Designing an antibody Fv against nucleoid-associated protein GXZ93_06075

How can an antibody grip a surface where acidic side chains surround exposed methionine, leucine and valine? Covering the nonpolar groups releases water, but nearby carboxylates are costly to bury without polar partners. That is the problem posed by this largely helical site on GXZ93_06075, a nucleoid-associated protein from Actinomycetota.

Target sequence: MGFNYGDLMKQAKAMQRQLDKIREEIKGMVFEASSGGGAVKVKVDGEQVVREVKIEKEVIDSDDIEMLEDLVLVAINDAINKSKEEYKAKMSSITGGINMPGMF

Starting design: VH: QVQLVQSGAEVKKPGASVKVSCKGSGYINKSLSMHWVRQAPGQRLEWIGEIRLFRQTARYNQKFKGRVTLTVDISASTAYMELSSLRSEDTAVYYCARLDADELTLYIWGQGTLVTVSS VL: DVVMTQSPLSLPVTPGEPASISCRSSQSLLKSPGKNRLNWYLQKPGQSPQLLIYGASNRASGVPDRFSGSGSGTDFTLKISRVEAEDVGVYYCMQRVKHPLTFGQGTKVEIK

Co-folded model of the target and the binder:
């Protein structure tokens, strides 16, 4: 058996440091999405906290408040998805897309 | 990758029910609602109803008077339309169509499902 | 219900010639300032409807620039500057200002 456990542990620590660095980079990022042709705009950060919701007055229809609520939901979920997809992409570039049990 | 795929053609007798499925590609969080539209032979397109995907509430054309039920399975990215107490006049091609949250329009349509009601 | 009326119902055209289709609604289709909730669809033989124009005048993605929409309120027009063979089918206008959503009767465009 040719593996040196000391070298394996160094590789594991190096990968963990790269993963932590990615988490910190994404944490400072902002992900934007919109709905209603830009009438609803949302910003979400890398920790999936909603930071901003902007709604243009002309999209507001007192006879159909459910439409406005649905547009906000769509924009928020889209921004959260962007945050998740960016995290996946950065993680995949480090792991090569391979799941290594016991490393994480 | 933006596609809606519907279940296959059905032949039914009067008084029966039919349930048509409409599967999306998993992008349902960009969709506001799923609409259902039918077209009888030689007739114009006719709106059946819509289901708001996240809210999971439906709105129906009163012409169908409680014979239609719209549902959605978000985890399977699949919407369903069930039409009960079928009549020969219900023979039509049934379409699903997605309301796009950006343009607020029915942009992507399924391929259609022929439902034939005959005695 | 908002009644949608198209004219003509049948439109035979020569390839390369222009075509024009009218759509009238029984009620105004303005939902908000400058926003008409009117769409145009083409249903080619054996296919599902495909969106051509939304908001009365906006071409959908991938739609050739020979298609244009105009009009506001209750009167709308779809124009094809030069009809091509692949343009055959039935054209529908649709309103989305009130439930139930309603469509015009359709205009069948045929090449002669």
């Amino acid at each position: 058996m040719g593996f040196n456990y000391g070298d394996l542990m160094k590789q594991a620590k190096a990968m963990q440091r790269q993963l932590d660095k990615i988490r910190e980079e994404i944490k400072g990022m902002v992900f934007e999405a919109s709905s209603g042709g830009g009438a609803v705009k949302v910003k979400v950060d890398g920790e999936q906290v909603v930071r901003e919701v902007k709604i243009e007055k002309e999209v507001i229809d007192s006879d159909d408040i459910e439409m406005l609520e649905d547009l906000v939901l769509v924009a928020i979920n889209d921004a959260i998805n962007k945050s998740k997809e960016e995290y996946k992409a950065k993680m995949s570039s480090i792991t090569g897309g391979i799941n290594m049990p016991g490393m994480f | 990758q933006v596609q809606l795929v519907q279940s296959g053609a059905e032949v039914k007798k009067p008084g029966a029910s039919v349930k048509v499925s409409c599967k999306g590609s998993g992008y349902i969080n960009k969709s506001l609602s799923m609409h259902w539209v039918r077209q009888a032979p030689g007739q114009r397109l006719e709106w059946i109803g819509e289901i708001r995907l996240f809210r999971q509430t439906a709105r129906y054309n009163q012409k169908f008077k409680g014979r239609v039920t719209l549902t959605v399975d978000i985890s399977a990215s699949t919407a369903y339309m069930e039409l009960s107490s079928l009549r020969s006049e219900d023979t039509a091609v049934y379409y699903c169509a997605r309301l796009d949250a950006d343009e607020l329009t029915l942009y992507i349509w399924g391929q259609g499902t022929l439902v034939t009601v005959s005695s | 219900d908002v009644v949608m009326t198209q004219s003509p119902l049948s439109l035979p055209v020569t390839p390369g010639e222009p075509a024009s289709i009218s759509c009238r609604s029984s009620q105004s289709l303005l939902k908000s300032p400058g926003k008409n909730r009117l769409n145009w669809y083409l249903q080619k033989p054996g296919q599902s409807p495909q969106l051509l124009i939304y908001g009365a005048s906006n071409r959908a993605s991938g739609v050739p620039d020979r298609f244009s929409g105009s009009g506001s309120g209750t009167d709308f027009t779809l124009k094809i500057s030069r009809v091509e063979a692949e343009d055959v089918g039935v054209y529908y206008c649709m309103q989305r200002v009130k439930h139930p959503l309603t469509f015009g009767q359709g205009t069948k465009v045929e090449i002669k």

All structures and binding outcomes here are computed rather than measured. Numbering is sequential along each chain. Binder residues carry VH or VL, and unprefixed residues belong to the target. Each trial modifies the parent, the best design so far, and is compared with it.

1. VH R52D with VL S32I leaves predicted binding about the same, so neither is kept. In CDR-H2, the arginine's salt bridge to D70 gives way to an aspartate close to the like charges of E66 and D70. In CDR-L1, isoleucine rests against E58, which serine only grazes, and VL K31 gains a salt bridge to D63. These gains may offset the repulsion.

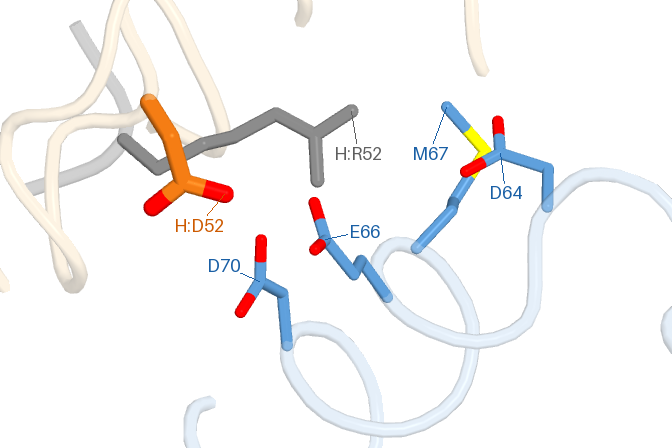
VH R52D beside target D64, E66, M67 and D70, with the old side chain gray, the new one orange and target residues blue. In every panel, a dashed line is a polar contact in that particular model; the discussion ignores those that don't recur across predictions.

2. VL K31Y ranks level with the parent, which stays. Lysine forms a salt bridge with D61, whereas tyrosine only brushes E58 and D61. The ion pair seems to contribute little, perhaps because water competes well for both charges.

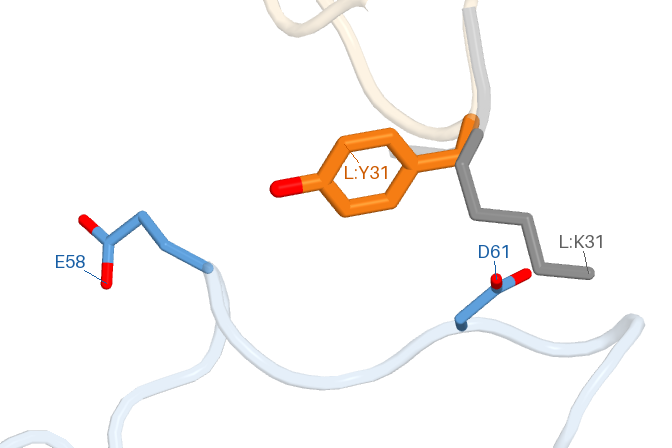
VL K31Y near target E58 and D61, with the old binder laid onto the new pose.

3. VH A101Q makes no appreciable difference to predicted binding and is set aside. This CDR-H3 position keeps its main-chain hydrogen bond to G36, which needs no particular side chain. Alanine's contact with V74 disappears, as does that of VH L32 with M67, without evident cost.

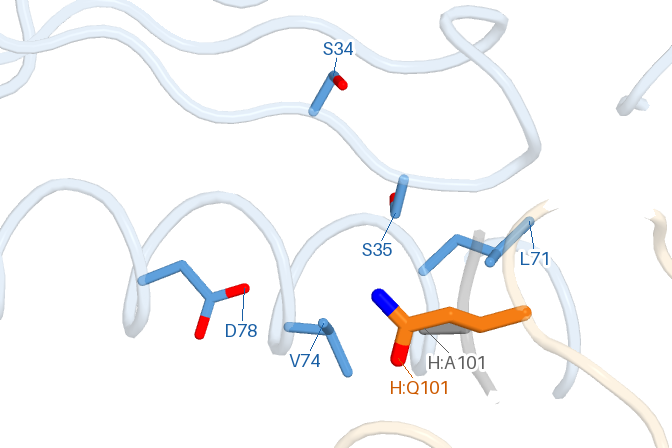
VH A101Q among target S34, S35, L71, V74 and D78.

4. VL K31N is computed to be favorable and enters the parent. Asparagine lies against D61 in place of the salt bridge, while VL S32 gains hydrogen bonds to the side chain and backbone of S62, and VL P33 meets E58. Tyrosine also removes the charge but brings no gain, so the benefit plausibly comes from a small polar residue letting its neighbors settle against the target loop.

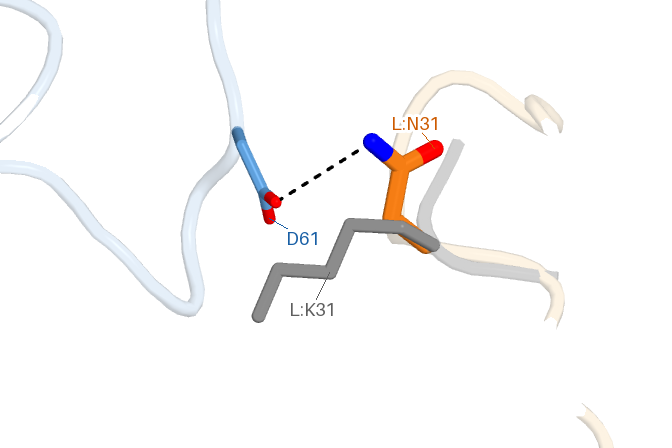
VL K31N beside target D61, with the old binder laid onto the new pose.

5. With VL P33N, predicted binding is essentially unchanged, and proline stays. The ring's packing against E58, I60 and D61 is exchanged for hydrogen bonds to the backbone of E58 and I60, apparently an even trade.

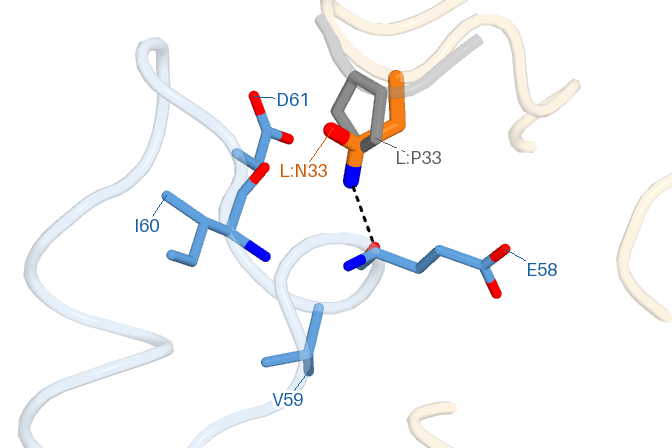
VL P33N alongside target E58, V59, I60 and D61.

6. VH Y27H with VL P33Y ranks lower and is dropped. In CDR-H1, histidine loses the faint contact that tyrosine has with D78. In CDR-L1, the larger ring covers E58, V59 and I60 but gives up proline's contact with D61. Added bulk may disturb the loop's fit, although either replacement could be responsible.

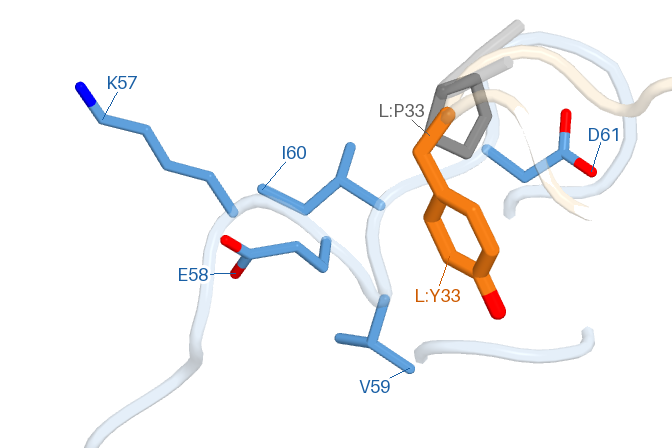
VL P33Y with target residues K57 through D61.

7. VL S32H gives a poorer predicted binder, so serine remains. Its hydrogen bonds to D61 and S62 are replaced by glancing contacts, and neighboring VL P33 loses its packing against I60 and D61. The imidazole is probably too large to sit where the hydroxyl does.

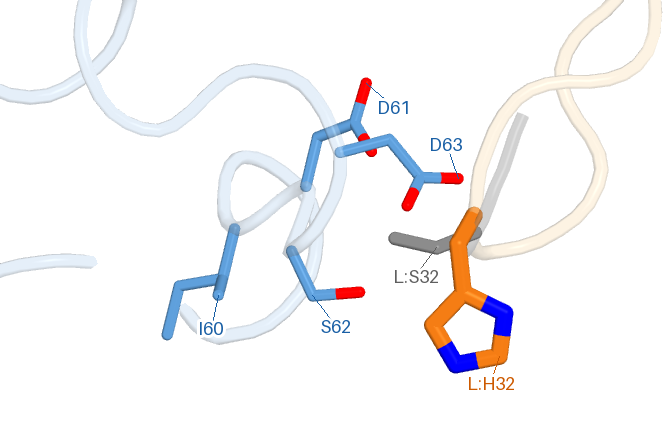
VL S32H near target I60, D61, S62 and D63.

8. Combining VH R55E and VL S32V is computed to be unfavorable, and the parent stands. The variant cannot be placed reliably, so only the old contacts offer clues. Glutamate puts negative charge where the CDR-H2 arginine pairs with E69 and D70, and valine lacks the hydroxyl that bonds to D61 and S62. Either loss could matter.

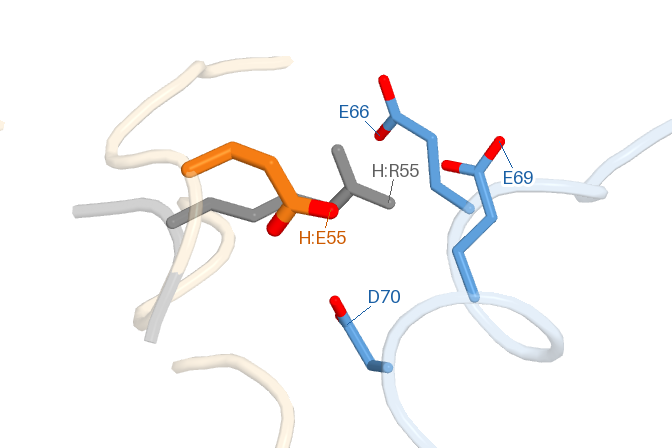
VH R55E with target E66, E69 and D70.

9. For VL S32N with VL P33R, predicted binding is weaker, and both are discarded. Asparagine keeps a hydrogen bond to D61 and touches D63 but loses the bonds to S62. Arginine retains only D61 among proline's partners. VL N31 also leaves D61, and VH L104 leaves L71, suggesting a disturbance that reaches beyond the replaced residues.

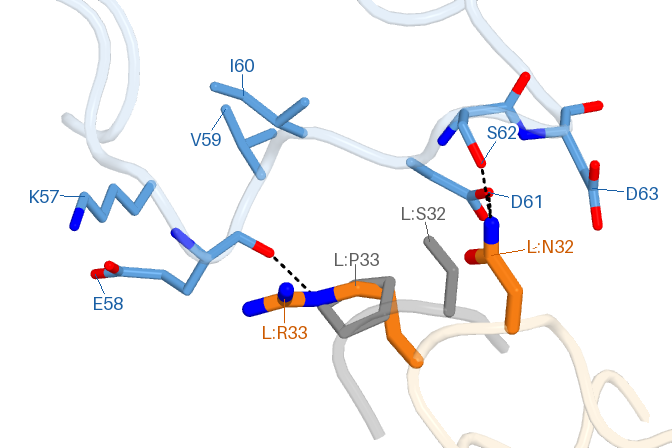
VL S32N and VL P33R along target residues K57 through D63.

10. VH K30Y with VH L32Y ranks far lower and is not retained. In the parent's CDR-H1, lysine pairs with D78 and bonds to the S34 backbone, while leucine nestles against M67, D70 and L71. No dependable pose emerges for the variant, so lost charge and aromatic crowding are only possible explanations.

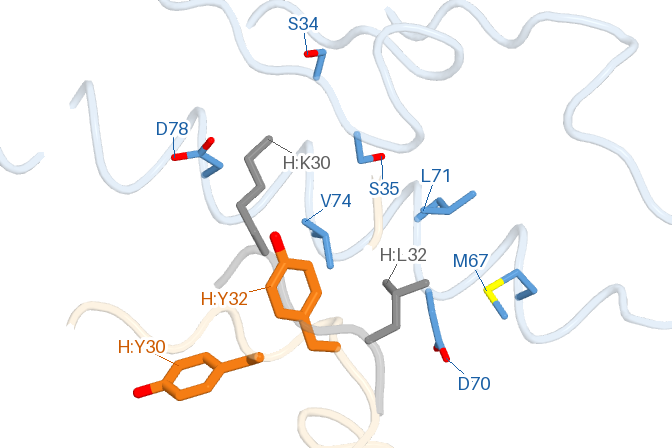
VH K30Y and VH L32Y near target S34, M67, D70, L71 and D78, with the variant laid onto the earlier design's pose.

11. VH N29Y with VH L32K yields a much poorer predicted binder, leaving the parent in place. The original asparagine only skims V74 and N81, and the variant's placement is uncertain. Lysine may be costly beside the nonpolar M67 and L71, but its effect cannot be separated from the tyrosine's.

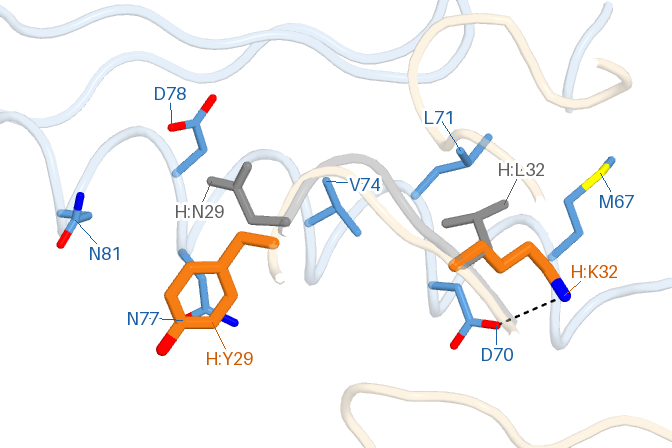
VH N29Y and VH L32K with target M67, D70, L71, V74 and N81.

12. VH N29R with VH L32P ranks higher, and both are carried forward. Arginine makes only slight contact with V74. Proline sits against V74 instead of leucine's partners M67, D70 and L71. VH K30 loses its links to S34 and D78, while VL S32 gains a backbone hydrogen bond with D61. These contacts do not readily explain the gain, though a compact, rigid proline may favor a useful loop shape.

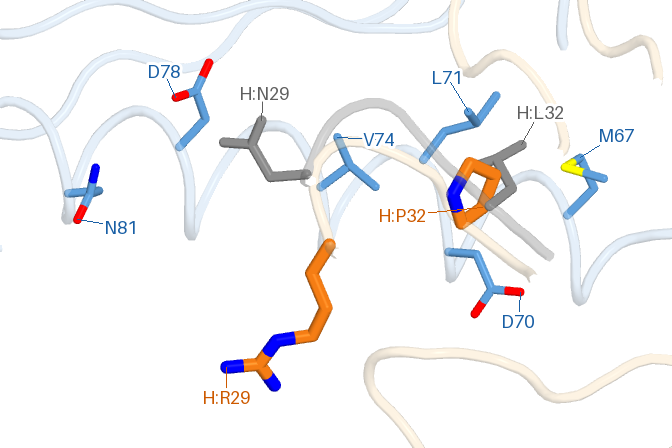
VH N29R and VH L32P with target M67, D70, L71, V74 and D78.

13. With VH S31P and VH L104I, predicted binding is stronger, and this variant becomes the parent. Proline makes no lasting target contact where serine grazes V74. In CDR-H3, isoleucine keeps leucine's contact with L71 and adds G36 and M67. VH R29 now lies against V74, bonds to the S34 backbone and pairs with D78, although VH R52 loses E66 and VH F54 loses N77. Fuller nonpolar packing and a stiffer CDR-H1 may both contribute.

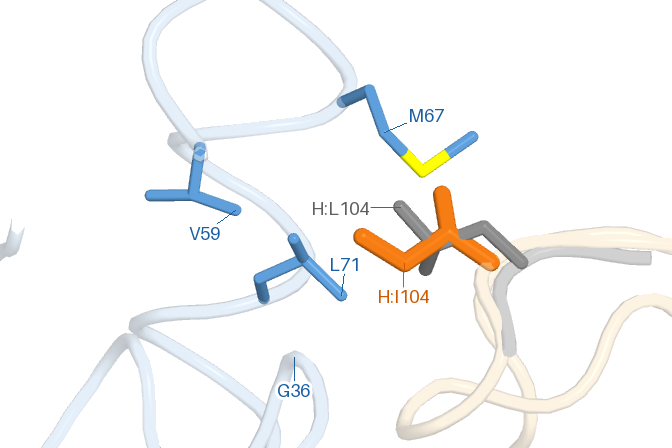
VH L104I among target G36, V59, M67 and L71.

14. VL N31R with VL P33R is computed to be strongly unfavorable, and neither is adopted. VL R31 forms salt bridges with D61 and D63, where asparagine simply rests on D61. VL R33, however, loses proline's contacts with I60 and D61 and approaches the positive K57. Repulsion and bulk may outweigh the new ion pairs, since even an acidic surface has local positive charges.

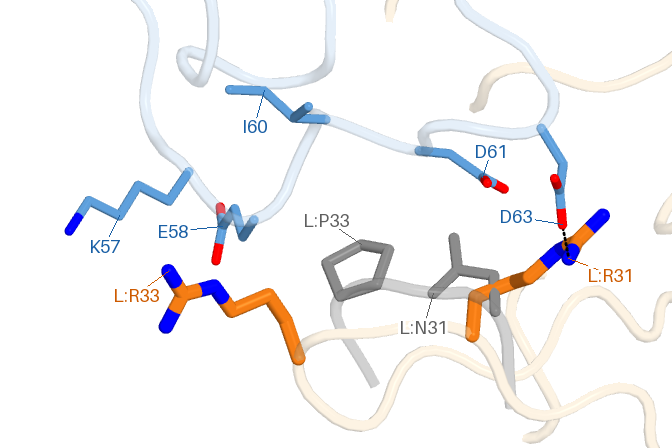
VL N31R and VL P33R near target K57, E58, I60, D61 and D63.

15. VH L99R makes predicted binding far weaker, so leucine is kept. This CDR-H3 residue lies against M67 in the parent, and the variant has no trustworthy pose. The likely cost is forcing a long, charged side chain into a nonpolar contact.

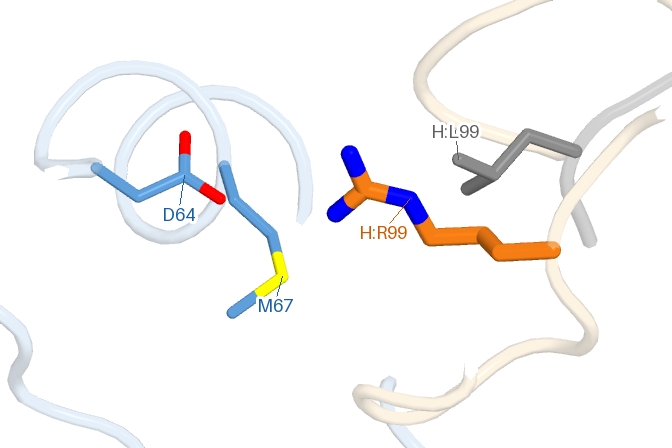
VH L99R beside target D64 and M67.

16. VH K30N with VH R52K ranks lower and is left behind. Asparagine, like the lysine it replaces, hardly reaches V74. VH K52 exchanges arginine's salt bridge to D64 for bridges to E66 and D70. Packing shifts nearby, with VH P32 moving from M67 to V74 and VH F54 losing D70 while gaining N77. This mixture gives no clear cause for the decline.

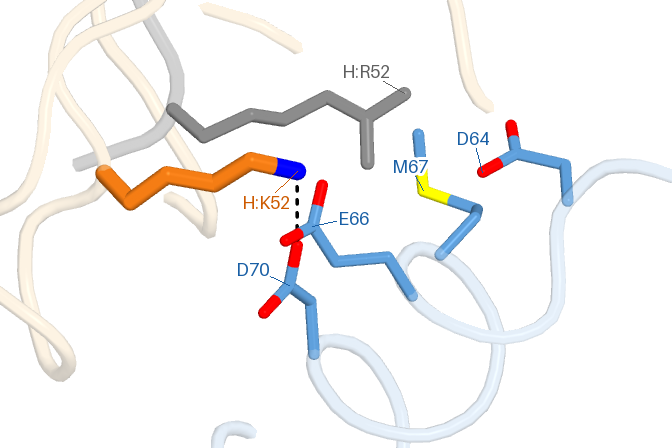
VH R52K with target D64, E66, M67 and D70.

The best design overall comes from trial 13 and carries VH N29R, VH S31P, VH L32P, VH L104I and VL K31N. It ranks far higher than the starting design, and its modelled interface is moderately confident.

Final design: VH: QVQLVQSGAEVKKPGASVKVSCKGSGYIRKPPSMHWVRQAPGQRLEWIGEIRLFRQTARYNQKFKGRVTLTVDISASTAYMELSSLRSEDTAVYYCARLDADEITLYIWGQGTLVTVSS VL: DVVMTQSPLSLPVTPGEPASISCRSSQSLLNSPGKNRLNWYLQKPGQSPQLLIYGASNRASGVPDRFSGSGSGTDFTLKISRVEAEDVGVYYCMQRVKHPLTFGQGTKVEIK

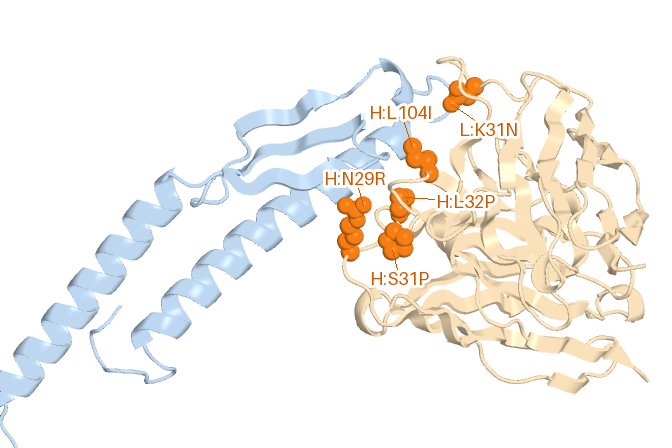
The whole final complex, with the target pale blue, the binder pale orange and side chains that differ from the start as orange spheres.

For this target, the predictions favor a nonpolar center with carefully placed positive charges around it. VH P32, VH L99 and VH I104 cover M67, the isoleucine also reaches L71, and VH F54 covers L73 and V74. Arginines serve the surrounding acids: VH R29 pairs with D78, VH R52 with D64, and VH R55 with E66, E69 and D70. VH A101 and VH D102 hold G36 and G37 through their backbones. The retained VH replacements arrive in pairs, so their individual worth is unresolved.

Along the target stretch from E58 to S62, the predictions favor compact residues: asparagine at VL 31, a hydrogen-bonding serine at VL 32, and proline or asparagine at VL 33, with VL K35 pairing with E58 nearby. They disfavor arginine at VH 99 and histidine at VL 32. Paired replacements also caution against large or charged residues at VH 32 and VL 33, and against an acid at VH 55. Extra salt bridges alone do not assure stronger predicted binding when they come at the expense of close fit.